# Editing a nanobody against a Kocuria polyketide cyclase

Target, a polyketide cyclase from Kocuria (possibly one domain of it): MSVVDVQKNLDVAQLTLVAELDAPVTTAWNLYANQQFVEKWWGPPRYPATFTNHDLTPGATVNYFMTGPDGEKYHGLWQVQEVTPEREIHFTDRFADSHGQVDAALPASDVVVAFEALDGNRSRITTVTTITSREDLEEVLKMGAEEGTVQAMNQMDALLESAA

Starting nanobody (VHH): QVQLQESGGGLVQAGGSLRLSCAASRSISSFLMTNWYRQPPGMQRELVATIARFDFTYYADSVKGRFTISRDRARNTVYLQMNSLKPEDTGVYYCNANTGYSSRNPGYNYWGQGTQVTVSS

The site combined a helical face (D136, E139, V140, M143, E147), strand residues (M66, E72, Y74) and loops (P44, R46, Y47, D70, A105 to P107), mixing greasy patches with many acidic side chains. Residues are numbered sequentially along each chain, not by an antibody scheme.

All structures and binding effects here were predicted by a model, and none was measured at the bench. Each candidate was made from, and compared with, the working design: the best sequence up to that point. Every edit is to the binder.

## Candidate 1: R53Y

R53, in CDR2, lay against the target's Y74 and made a backbone hydrogen bond to its Y47. Tyrosine here was predicted to impair binding severely and was dropped. The model could not place this binder reliably, so the cause was uncertain, though a rigid ring may not fit where a flexible arginine did.

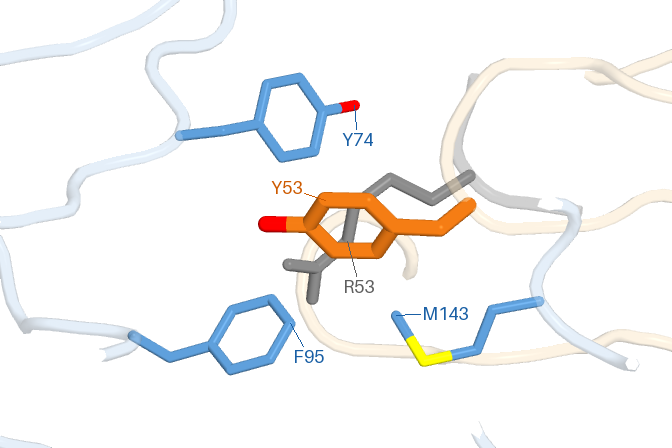
R53Y near target Y74, F95 and M143, with the old side chain gray, the new one orange and target residues blue. Each close-up shows one of several predicted models, with close polar atoms joined by dashes; the text follows the consensus of the predictions, so the two can differ.

## Candidate 2: D55Q

D55 of CDR2 formed a salt bridge with target R46, and both touched and hydrogen-bonded to target Y47. With glutamine, the modelled interaction became far weaker, so aspartate stayed. No dependable pose emerged. Losing the negative charge beside R46 was a plausible cause.

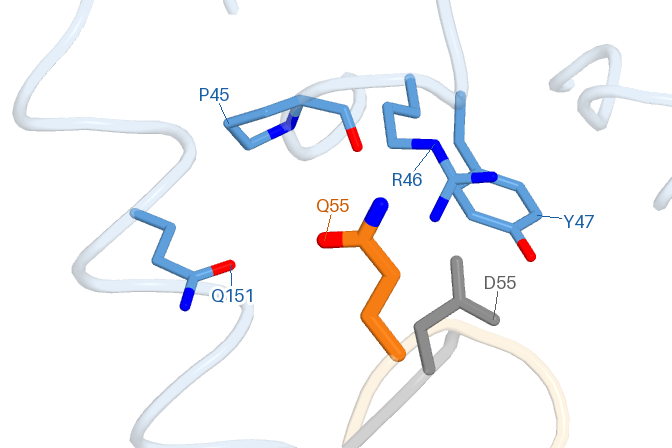
D55Q laid onto the earlier design's pose, with target P45, R46, Y47 and Q151.

## Candidate 3: S29D

S29 in CDR1 rested against the target's E72. The predicted effect of aspartate was strongly negative, and it was rejected. The binder's placement became uncertain, perhaps because the new carboxylate and E72 repelled each other.

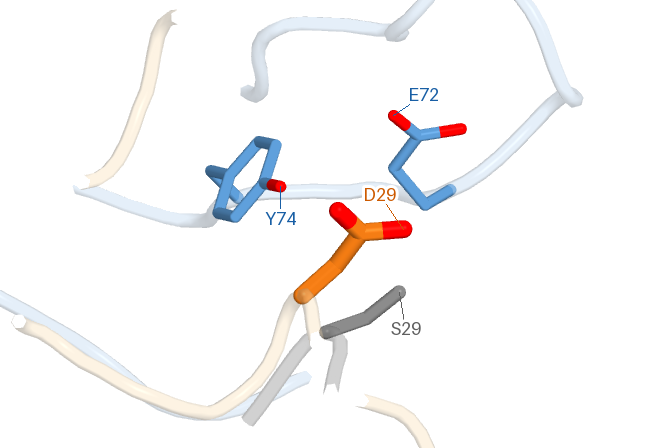
S29D beside target E72 and Y74.

## Candidate 4: Y101F

Y101 of CDR3 sat among target L106, P107, D136, E139, V140 and M143. Phenylalanine was predicted to improve binding and entered the working design.

F101 kept all those neighbours and added a backbone-to-backbone hydrogen bond with target A105, although binder S102 and S103 lost some contact with E139. The largely nonpolar pocket probably suited a ring with no hydroxyl to bury.

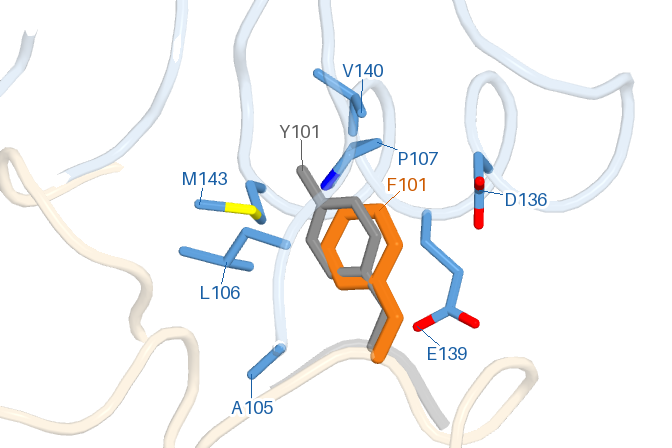
Y101F among target A105, L106, P107, D136, E139, V140 and M143.

## Candidate 5: S29H, F54I, S103E, Y108M

Binder S29 touched target E72, and F54 of CDR2 nestled against P44, Y47, M66 and Y74. In CDR3, S103 hydrogen-bonded to target D136 and E139, while Y108 leaned on A105.

Together the edits were predicted to destabilize the complex greatly, and none was kept. No trustworthy structure resulted. Removing the F54 ring and placing glutamate beside two acids were both suspects, but neither was isolated.

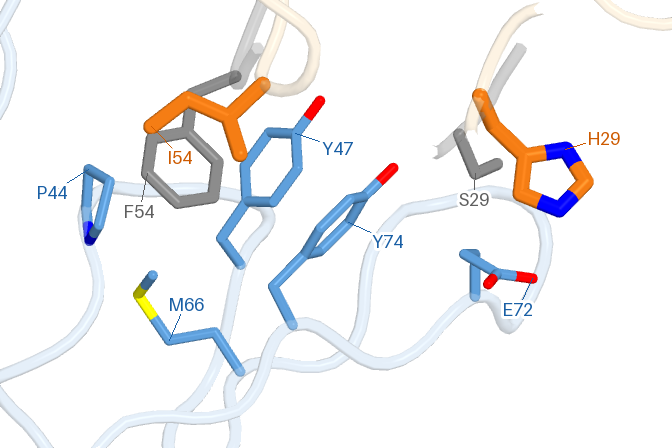
F54I and S29H with target P44, Y47, M66, E72 and Y74.

## Candidate 6: R104S

R104 in CDR3 made a salt bridge with target D136, hydrogen-bonded to T132 and lay along P107. The serine variant was far inferior by the score and was discarded. It had no well-defined binding position. Serine, short and neutral, presumably could not replace arginine's reach or charge.

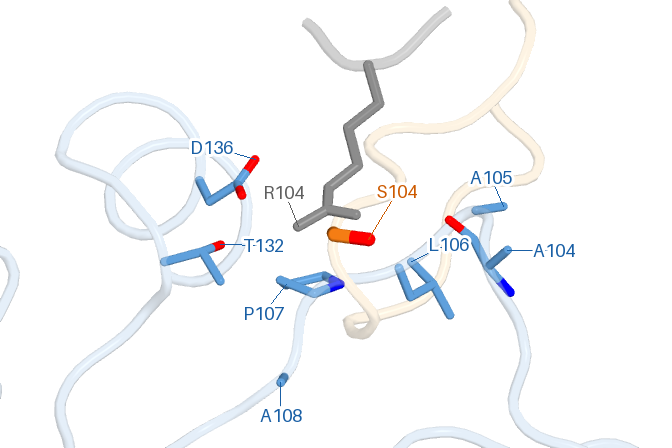
R104S laid onto the earlier design's pose, with target A104 to A108, T132 and D136.

## Candidate 7: N98Q

N98 of CDR3 had no consistent contact with the target. Glutamine made the modelled interaction stronger and was carried forward alongside F101.

Q98 hydrogen-bonded to target E139 and K142, while binder D55 stopped packing against Y47. One extra methylene probably brought the amide, both a donor and an acceptor, within reach of these oppositely charged residues.

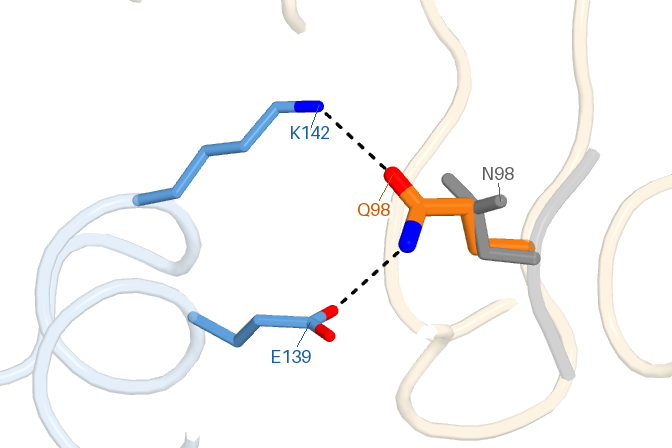
N98Q with target E139 and K142.

## Candidate 8: G100A

G100 in CDR3 only grazed target A105, L106 and E139. Alanine had a negative predicted effect, so glycine remained.

A100 found no lasting contact, and target A105 lost both its backbone bond to F101 and its packing with Y108. The loop may have needed glycine's small size or backbone freedom.

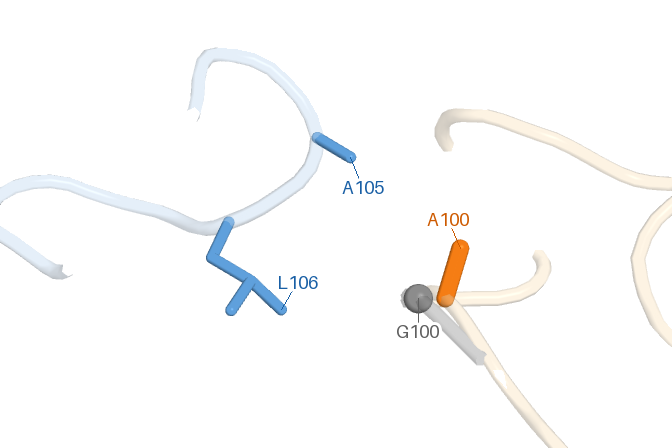
G100A near target A105 and L106.

## Candidate 9: D55Y

D55 still held its salt bridge to target R46 and hydrogen bond to Y47. Tyrosine was predicted to impair binding and was not adopted.

Y55 lay against Y47 but made neither polar interaction. Binder F54 lost target P44, and F56 traded G148 and Q151 for M143. As with glutamine, the missing charge may have mattered, with ring packing perhaps softening the loss.

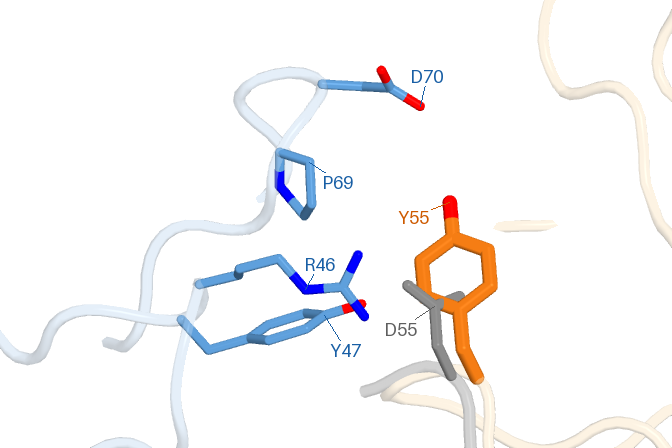
D55Y with target R46, Y47, P69 and D70.

## Candidate 10: S29G, S102R, G107E, Y108R

Binder S29 by now only brushed target E72 and Y74. In CDR3, S102 made a backbone hydrogen bond to E139, G107 had no regular partner, and Y108 rested on A105. The combination was superior by the score, and all four edits joined the working design.

R108 formed a salt bridge with target D103. G29 just skimmed Y74, E107 made no stable contact, and R102 sat near the like-charged K142. Binder R53 and F101 both gained target F95, and binder N105 hydrogen-bonded to the backbone of target A105. F101 lost its own bond to that backbone, and S103 lost its bonds to D136 and E139. The new salt bridge and packing may have outweighed the costs, but no single edit could be credited.

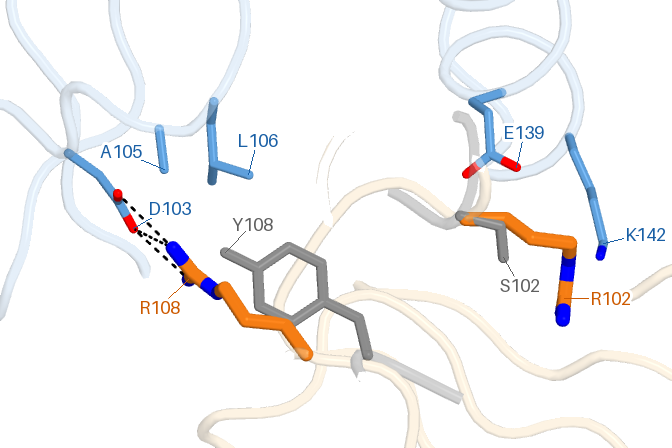
Y108R and S102R with target D103, A105, L106, E139 and K142.

## Candidate 11: T50V

T50 of CDR2 packed against target K142. Valine left predicted binding essentially unchanged, and threonine was retained. The similarly shaped V50 made the same contact, suggesting that the hydroxyl contributed little.

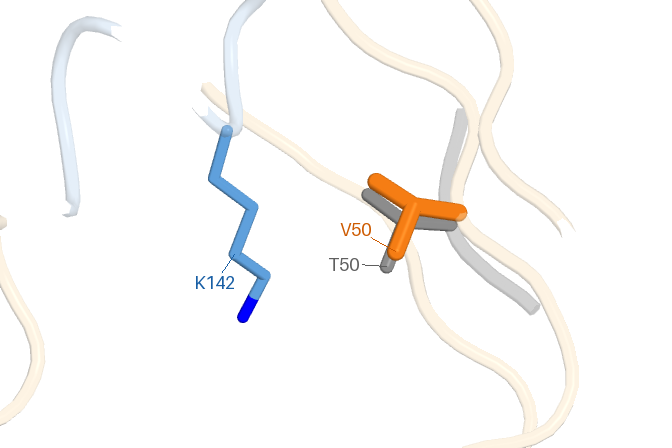
T50V beside target K142.

## Candidate 12: F101H

F101 now touched target F95, L106, P107, D136, E139, V140 and M143. With histidine the modelled interaction weakened sharply, and the edit was rejected.

H101 hydrogen-bonded to D136 but lost the packing. Binder R104 let go of target P107 and T132, and the framework residue R73 shifted contacts from Y74 to Y47 and D70. A smaller, polar ring seemed a poor match for this pocket.

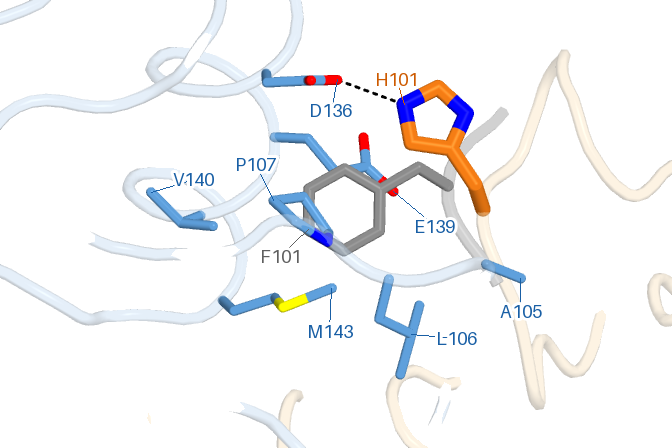
F101H among target A105, L106, P107, D136, E139, V140 and M143.

## Candidate 13: F101L

Leucine replaced the same ring, which had spanned the pocket from target F95 to M143. This was predicted to destabilize the complex, so F101 stayed.

L101 reached only P107, D136 and E139. Binder Q98 lost its bond to E139, while binder N105 gained packing on target A105. Nonpolar character alone was apparently insufficient without the ring's breadth.

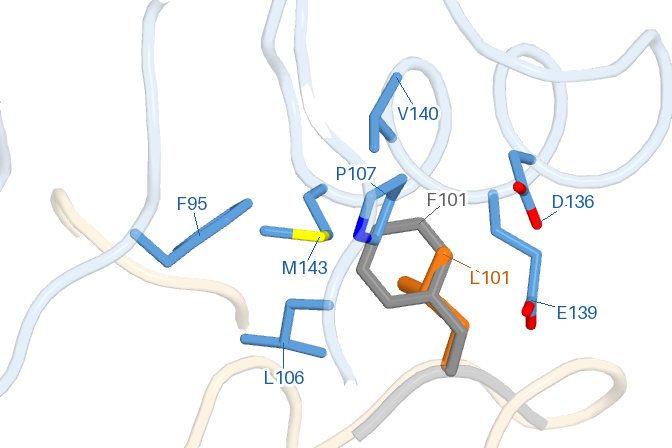
F101L among target F95, L106, P107, D136, E139, V140 and M143.

## Candidate 14: G100E

G100 made only glancing contact with target L106. Glutamate proved much inferior by the score and was set aside.

E100 scarcely met target A105. Binder S103 regained its bond to D136, but R53 and F101 lost F95, and N105 lost its bond to the target backbone. Like alanine, the side chain probably disturbed the loop, this time also bringing negative charge to an acidic surface.

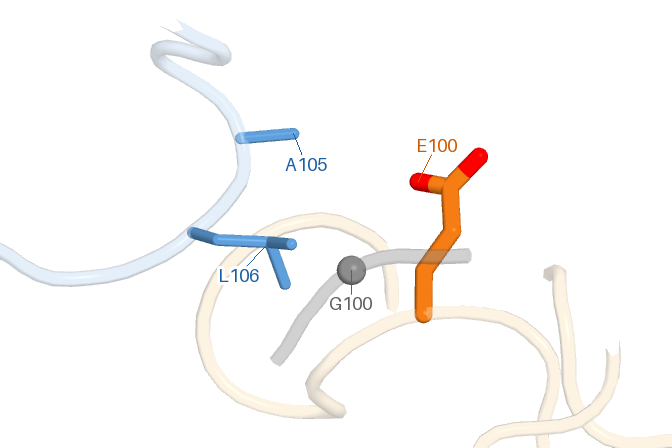
G100E near target A105 and L106.

## Candidate 15: T50D, F54I, N105L, R108S

Binder T50 touched target K142, F54 filled the P44, Y47, M66 and Y74 patch, N105 bonded to the A105 backbone, and R108 paired with D103. The predicted effect was heavily negative, and the set was dropped.

The model settled on no convincing arrangement. F54I had now appeared in two unfavorable combinations, but this one also removed side chains making a hydrogen bond and a salt bridge, so the blame could not be assigned.

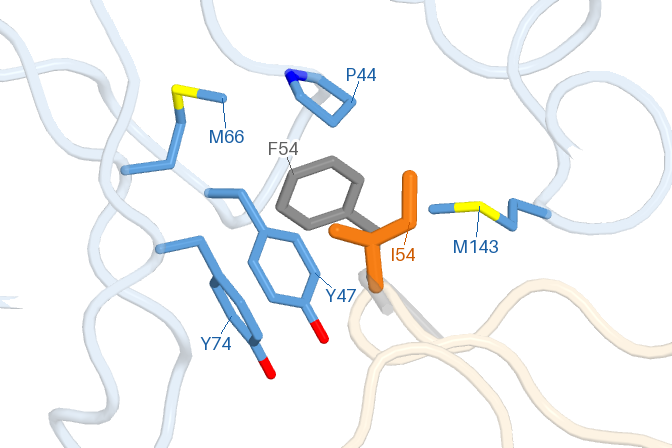
F54I laid onto the earlier design's pose, with target P44, Y47, M66, Y74 and M143.

## Candidate 16: R53M, F56Y, F101R, R108N

In CDR2, R53 lay on target Y74 and F95, and F56 covered G144, E147, G148 and Q151. F101 occupied its pocket and R108 paired with target D103. These edits were predicted to impair binding drastically, and none survived.

The pose was too uncertain to interpret. A charge in the F101 pocket was a likely liability, though the other edits may have contributed.

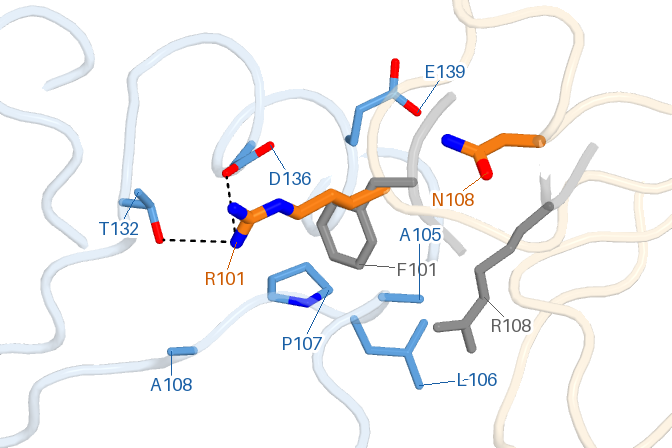
F101R and R108N with target A105 to A108, T132, D136 and E139.

## Candidate 17: F101V

Valine replaced the ring lying among target F95, L106, V140, M143 and their neighbours. The modelled interaction became much weaker, leaving the working design unchanged.

V101 touched only P107 and E139. New contacts from binder S103 and R104 to target D136, and from N105 to A105, did not compensate. Valine, shorter than leucine, probably left still more of the pocket empty.

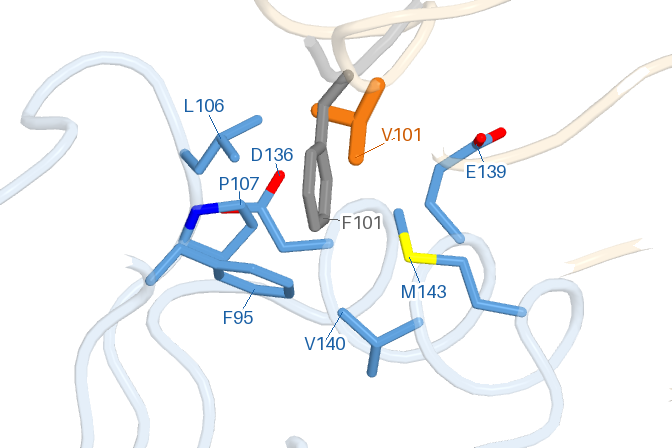
F101V among target F95, L106, P107, D136, E139, V140 and M143.

## The resulting design

Candidate 10 was the best overall, carrying S29G, N98Q, Y101F, S102R, G107E and Y108R. It was far superior to the start by the score, and its predicted interface was moderately confident.

Final sequence: QVQLQESGGGLVQAGGSLRLSCAASRSIGSFLMTNWYRQPPGMQRELVATIARFDFTYYADSVKGRFTISRDRARNTVYLQMNSLKPEDTGVYYCNAQTGFRSRNPERNYWGQGTQVTVSS

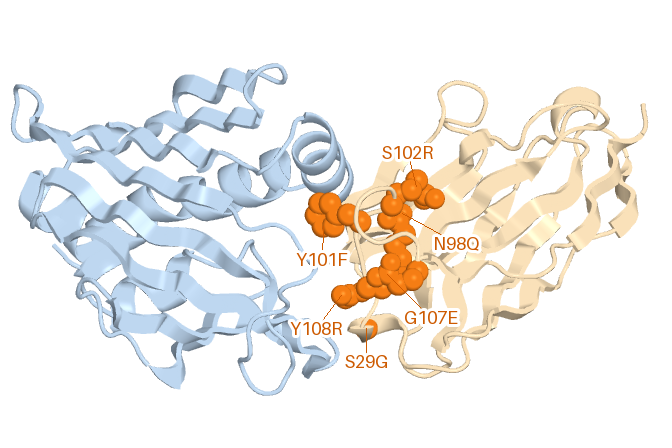
The whole final complex, with the target pale blue, the binder pale orange and side chains that differ from the start as orange spheres.

## What the target wants

The predictions favored a nonpolar aromatic ring at binder position 101, filling the pocket around target F95, L106, V140 and M143, with glycine before it at 100. Binder L32, M33 and A52 also covered M143, while F54 and F56 occupied neighbouring patches, although none of these was edited alone.

Around that core, the model preferred complementary polar groups: arginine at 104 for target D136, glutamine at 98 for E139, and aspartate at 55, which still bonded to Y47 in the final model but no longer paired with R46. Arginine at 53, against target Y74 and F95, was preferred to tyrosine. Binder R73 paired with target D70 and E72, and R108 with D103, but their separate contributions were not established. Position 50 accepted threonine or valine.

The predictions argued against smaller or more polar residues at 101, alanine or glutamate at 100, removing the charge at 55 or 104, and placing an acid at 29 beside the target's E72.